# Nanobody design against ribosomal protein bS6

The target is small ribosomal subunit protein bS6 from Candidatus Amesbacteria.

Target sequence, possibly a single domain of the protein: MTNKYDLTLVLNAEVKDEVKDKFVDKTEKVLKALDGSVVRTQDMGRKQLAYKIKNQSEGIYLNMQLEMPAASVIQLDKKLSVDKEVLRYLLVKVSE

Starting nanobody, numbered sequentially along the chain: EVQLVESGGGLVQAGGSLRLSCVASGIIIRDVVMAWYRQPPGNERDWVATIWGGRLIYADSVKGRFTVSRDNAKNTLYLQMNSLEPEDTATYYCWDVLRDIWGQGTLVTVSS

Modelled complex:
Amino acid sequence: MTNKYDLTLVLNAEVKDEVKDKFVDKTEKVLKALDGSVVRTQDMGRKQLAYKIKNQSEGIYLNMQLEMPAASVIQLDKKLSVDKEVLRYLLVKVSE
Amino acid sequence: EVQLVESGGGLVQAGGSLRLSCVASGIIIRDVVMAWYRQPPGNERDWVATIWGGRLIYADSVKGRFTVSRDNAKNTLYLQMNSLEPEDTATYYCWDVLRDIWGQGTLVTVSS
């Protein structure tokens, strides 16, 4: 049984388009391997941060709509928490 | 240094079987999320299967024909491929999903 999730990511402000594209591609492969899929990716652009993260005042915001089993959430959380390009992320289950 | 090395690929006739191996070094694969991907000629890598603790997950296109297993003593992941079809022709890769480490791949060619 798959659930829907909303993933908001803040990436390192110095990330160039090709690195961002590789991050999206890798995330799609990760979701597939975890019995899910990335339904939609939205590039929200560069935004100011409310406070500095890792000595940066800006970040590149991405939003992804995901589908995956609840069991996969912990593994995705582990993956994102150690990714050096990810300053912050918020993974929220979407009610249906 | 973490390394994954696939082997066991080759030429096989349709309907035949092959067993692929992925030998890991620098990590213990026992509790690691491992996946098999394949890249058909001229195409992107497609997910094949995942082993994750006691959970085995397969793509619909290979379900019932392919089986993933692991030998912890040899630190080796296997992909048993039965009832092979020409559409299974691809380079097969094993992947440590969380560490983002890929093997070099092993070519499987299925002739009709």

All structures and outcomes here are computed predictions, and no binding has been measured.

## CDR3 and CDR2 against the target helices and loop

V97Y changes a CDR3 valine that packs on target V30 and A33 and hydrogen bonds through its backbone to target K79. The mutant scores far below the starting design and has no reliable docked structure. The valine sits against a helix face, where there is probably too little room for a tyrosine ring.

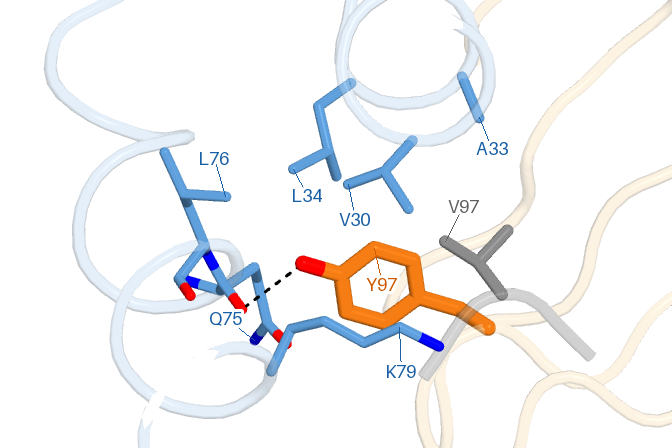
V97Y near target V30, A33 and K79, with the old side chain in gray, the new one in orange and target residues in blue. In every panel, a dashed line is a polar contact in that particular model; only those that persist from model to model count as bonds in the text.

I57R replaces a CDR2 isoleucine that rests against D35, in a target loop. This is predicted to improve binding, and the mutant becomes the working design. The arginine still packs on D35 and adds a salt bridge to it, plus a hydrogen bond to the target backbone at A33. Binder V33 loses contact with target Q75, and binder W47 with target A33, but pairing the acid with a positive charge apparently outweighs both losses.

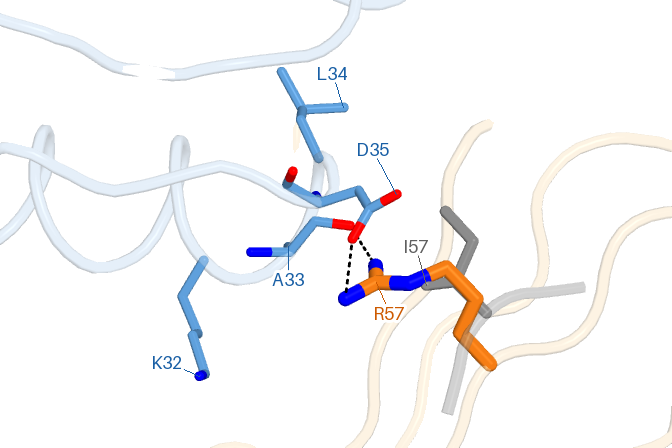
I57R beside target A33, L34 and D35.

V33F+W52N+W95L alters all three CDRs. In the working design, binder V33 touches target L34, W52 covers target A71, S72 and Q75, and W95 lies on target K29 and V30. Predicted binding is much weaker, and no placement on the target is convincing. Shrinking two large side chains while enlarging a small one may reshape the surface too much, though the loss cannot be assigned to any one mutation.

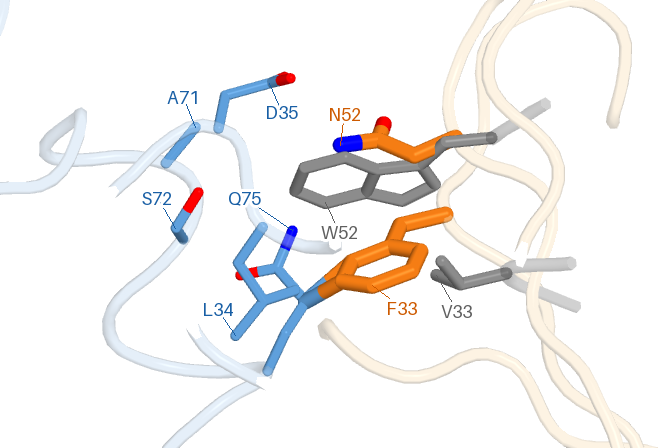
W52N and V33F near target L34, A71, S72 and Q75.

L98H puts a polar ring in place of a CDR3 leucine that packs on target Q75. The result is a predicted loss. The histidine hydrogen bonds to Q75, packs on target K78 and makes a backbone hydrogen bond to target K79. Elsewhere, binder V97 leaves target A33, and binder E44 is no longer near the like charge of target D25. These mostly favorable changes do not explain the outcome.

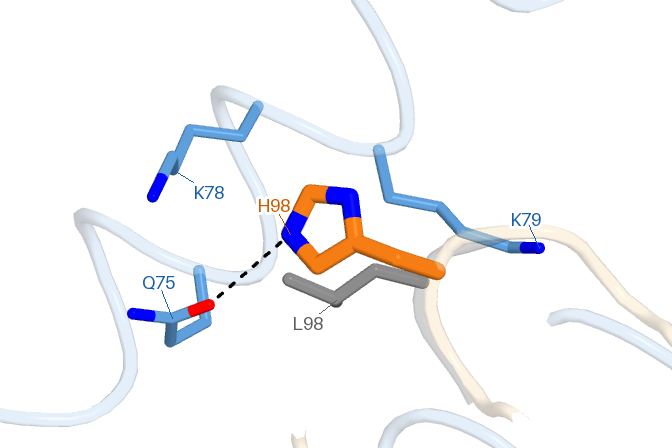
L98H beside target Q75, K78 and K79.

T50D introduces an acid where a CDR2 threonine hydrogen bonds to the target backbone at A33. It is predicted to impair binding severely, leaving the complex without a dependable structure. The threonine hydroxyl can donate a hydrogen bond, which a charged aspartate cannot, and burying that charge against the helix would probably be costly.

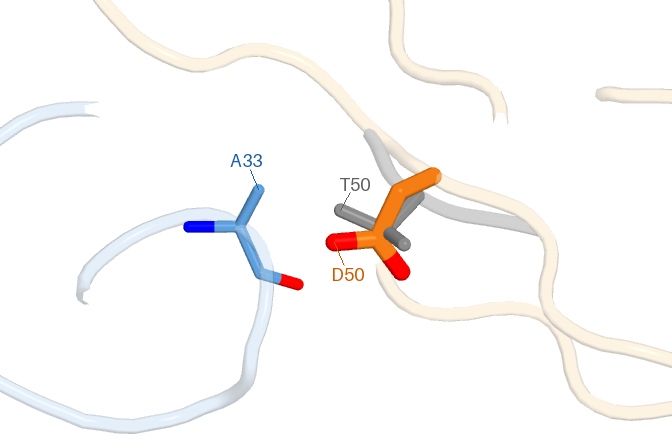
T50D laid onto the working design's pose, next to target A33.

## CDR3 along target K26, K29 and V30

D100Y replaces the CDR3 aspartate that forms a salt bridge with target K26. The mutant scores below the working design. The tyrosine packs on target K26, V30 and K79, but the salt bridge is gone, as is the backbone hydrogen bond from binder V97 to K79. With the rest of CDR3 unchanged, the added packing does not seem to cover that cost.

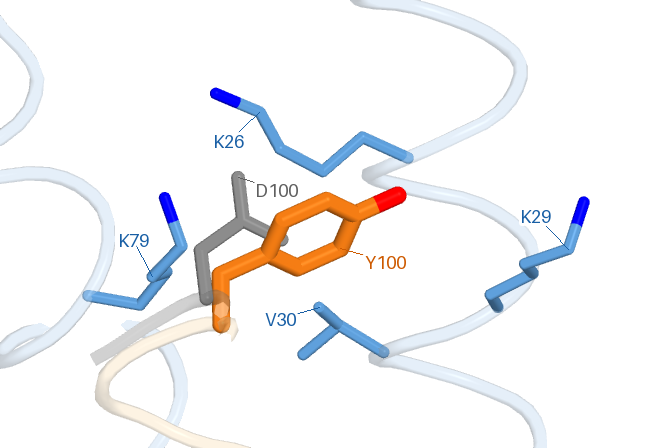
D100Y among target K26, K29, V30 and K79.

V97P puts proline in place of the valine that packs on target V30 and A33 and bonds through its backbone to target K79. It is predicted to weaken binding. Only the A33 contact survives, perhaps because proline constrains the loop and covers less of the helix. Together with the tyrosine result, this suggests that valine's size and shape fit the site closely.

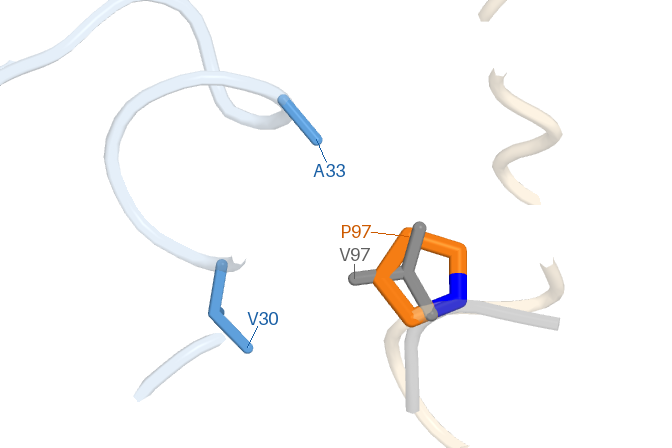
V97P against target V30 and A33.

W95S swaps the CDR3 tryptophan lying on target K29 and V30 for a small polar residue. The predicted loss is large, and the nanobody finds no well-defined position. Serine offers almost no nonpolar surface, so it may leave a gap at the interface or fail to support the base of CDR3.

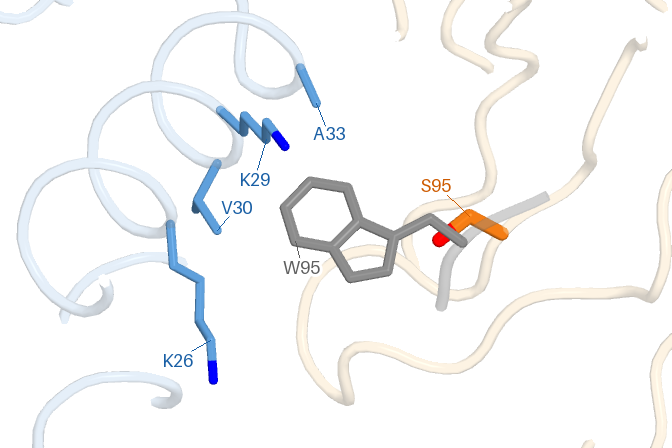
W95S near target K26, K29, V30 and A33.

D100I exchanges the acid paired with target K26 for a branched hydrocarbon. This mutant scores far below the working design and yields no trustworthy complex. Isoleucine has no polar group to offer the nearby lysines, and its branching close to the backbone may also suit the loop poorly.

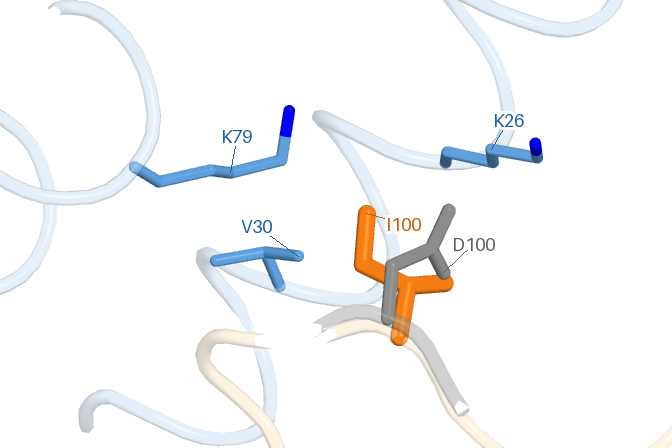
D100I near target K26, V30 and K79.

D100E keeps the charge that pairs with target K26 and lengthens the side chain by one carbon. Predicted binding is weaker. The glutamate packs on and forms salt bridges with both target K26 and K79, but it also approaches the negative charge of target D83, and binder V97 loses its backbone bond to K79. Those costs may outweigh the second salt bridge.

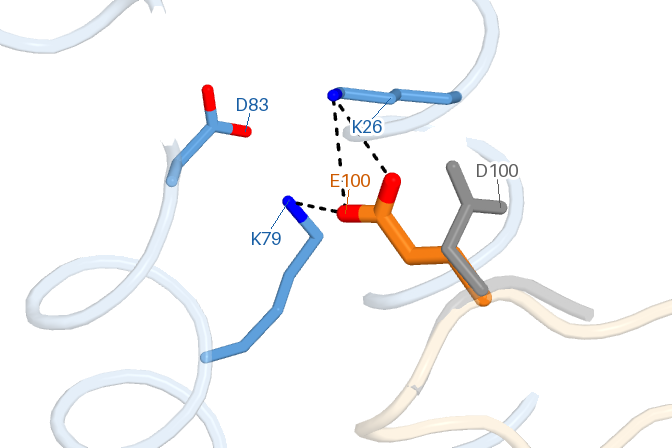
D100E with target K26, K79 and D83.

D100N turns the same partner of target K26 into a neutral amide of similar size. The mutation is predicted to impair binding. Asparagine still packs on K26, but both the salt bridge and the bond between binder V97 and target K79 disappear. Because the shape hardly changes, the aspartate's charge probably matters in this version of CDR3.

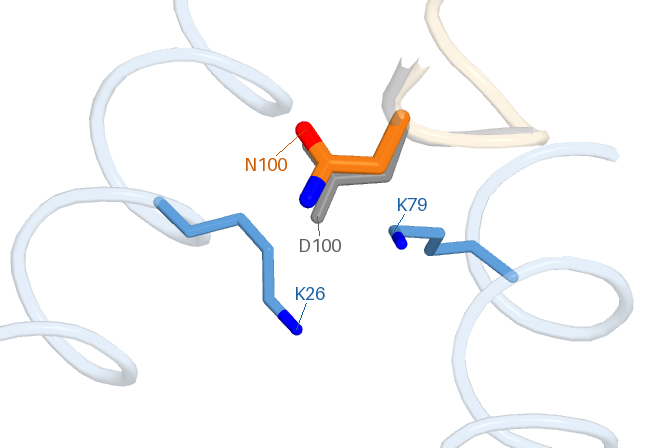
D100N near target K26 and K79.

W95L+L98H+D100Y changes three CDR3 residues together: the tryptophan on target K29 and V30, the leucine on target Q75, and the aspartate paired with target K26. The combination is predicted to strengthen binding, and it joins I57R in the working design. L95 makes no consistent contact with the target. H98 hydrogen bonds to target Q75 and packs on Q75 and K78, while Y100 packs on target K26 and V30.

Elsewhere, binder V33 regains target Q75 and binder W47 regains target A33. Binder V97 adds packing on target L34 and loses its backbone bond to K79, so that bond is evidently dispensable here. L98H and D100Y each score below the working design when made alone, and W95L has no single mutant, so the gain belongs to the set. One possibility is that a smaller, still hydrophobic residue at 95 lets the two new rings settle against the helices.

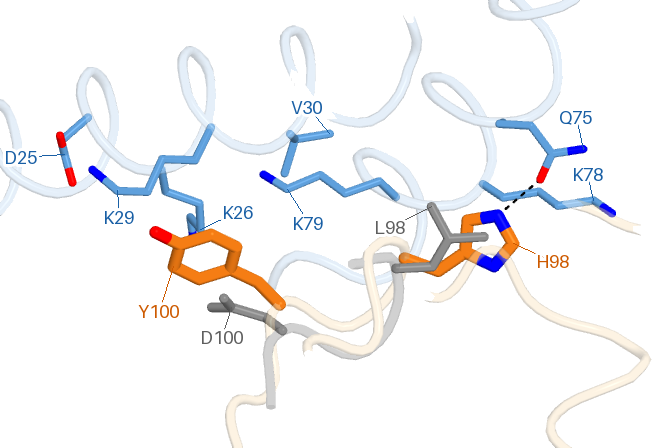
L98H and D100Y with target K26, V30, Q75, K78 and K79.

## The CDR2 and CDR3 edges of the interface

W52G removes the CDR2 side chain that now packs on target A71 and Q75. The mutant scores above the working design and takes its place. Glycine has no lasting target contact, but its neighbors rearrange: binder T50 packs on target A33, and binder R55 packs on target L34 and hydrogen bonds to target S72. Binder V33 gives up target L34, and R57 loses its hydrogen bond to the target backbone at A33.

The tryptophan may have been occupying space that R55 uses to better effect. This also cautions against blaming the earlier V33F+W52N+W95L result simply on the missing tryptophans, since the working design now has neither.

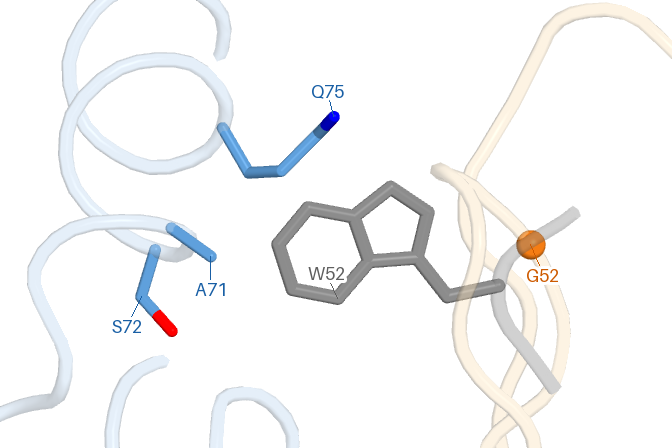
W52G opposite target A71, S72 and Q75.

Y100K places a positive charge where the CDR3 tyrosine packs on target K26 and V30. Predicted binding is far weaker, with no credible bound arrangement. The likely causes are repulsion from target K26, K29 and K79 and the loss of the ring's packing surface.

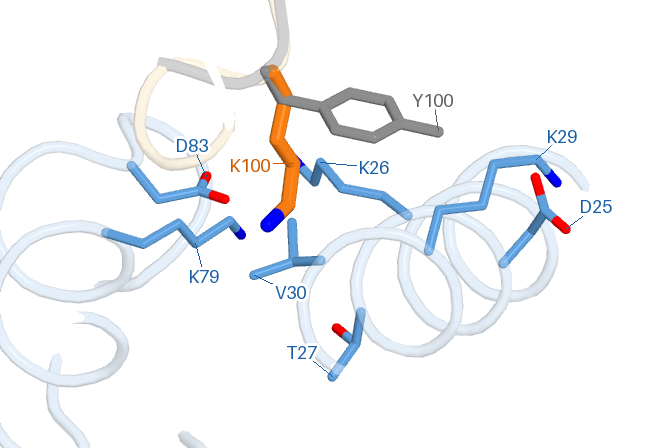
Y100K laid onto the working design's pose, near target K26, K29, V30 and K79.

R57F substitutes an aromatic ring for the CDR2 arginine that packs on target D35 and forms a salt bridge with it. This brings a large predicted loss, and the docking becomes uncertain. Arginine now scores above both hydrophobic residues tried here, which suggests that charge pairing with D35 matters more than bulk.

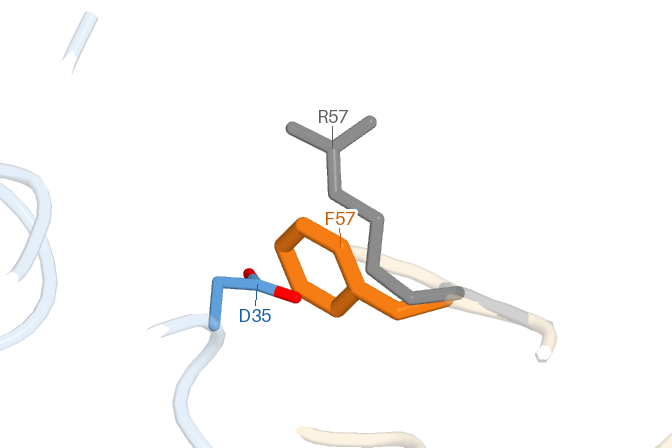
R57F laid onto the working design's pose, beside target D35.

G53L+H98L+Y100S changes a CDR2 glycine that only grazes target Q75, the histidine that bonds to Q75 and packs on target K78, and the tyrosine on target K26 and V30. The mutant scores well below the working design, and no binding mode emerges with confidence. It removes two contacting CDR3 rings and may crowd CDR2, but these effects cannot be separated.

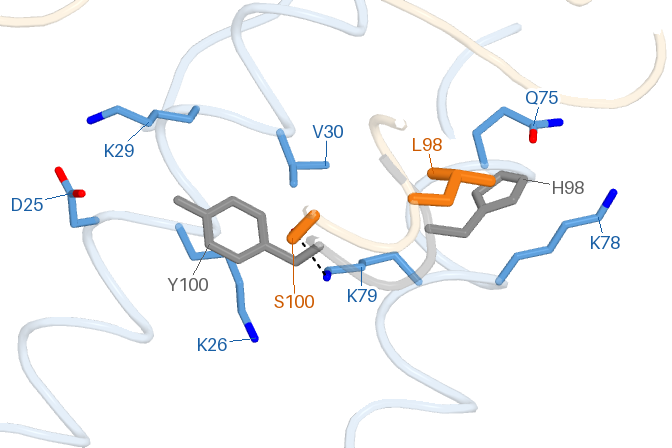
Y100S and H98L near target K26, V30, Q75 and K78.

R55Y replaces the CDR2 arginine that packs on target L34 and hydrogen bonds to target S72. It is predicted to weaken binding sharply, and the modelled complex is unreliable. A rigid ring probably cannot make both contacts as the long, flexible arginine does, and it also gives up a positive charge near target D35.

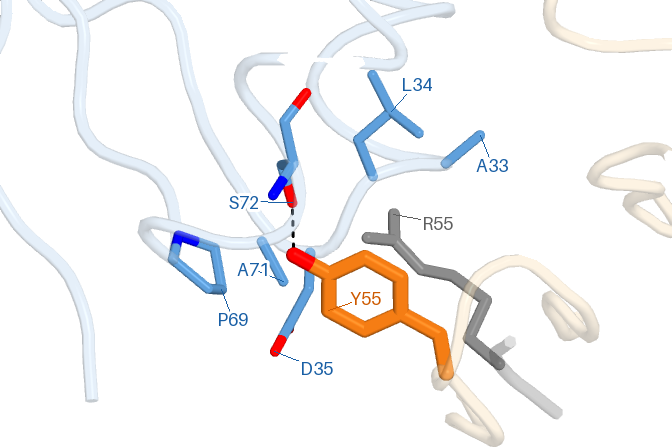
R55Y among target L34, D35, A71 and S72.

## What the predictions favor on bS6

The best design carries W52G+I57R+W95L+L98H+D100Y. It scores far above the starting nanobody, and its interface is predicted with confidence.

Final sequence: EVQLVESGGGLVQAGGSLRLSCVASGIIIRDVVMAWYRQPPGNERDWVATIGGGRLRYADSVKGRFTVSRDNAKNTLYLQMNSLEPEDTATYYCLDVHRYIWGQGTLVTVSS

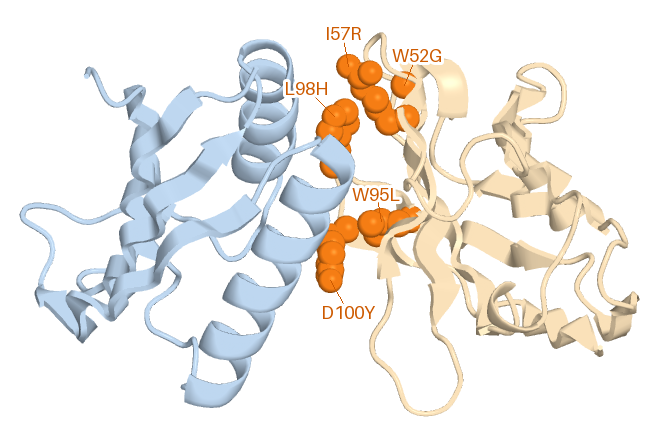
The final complex, with the target in pale blue, the binder in pale orange and side chains that differ from the start as orange spheres.

The predictions favor compact side chains over the target's V30, A33 and L34 patch. Binder V97 packs on all three, and T50 packs on A33 and hydrogen bonds to its backbone. Framework residues flank them, with binder Y37 and W102 on target K29 and W47 on target K32 and A33. These framework positions are unmutated, so their preferences remain untested.

In CDR2, the favored arrangement has two arginines, R57 pairing with target D35 and R55 spanning target L34 and S72. Glycine at binder position 52 appears to leave R55 the room it needs.

In CDR3, the predictions favor H98 against target Q75 and K78 and Y100 against target K26 and V30, taken together with L95. Neither ring is a predicted gain on its own, and in the original loop aspartate scores above every replacement tried at 100. The three mutations are therefore best treated as a unit.

The changes to avoid, by these predictions, are tyrosine or proline at binder position 97, an acid at 50, serine at 95, aromatic rings in place of the arginines at 55 and 57, and isoleucine or lysine at 100, where the binder faces the target's lysines.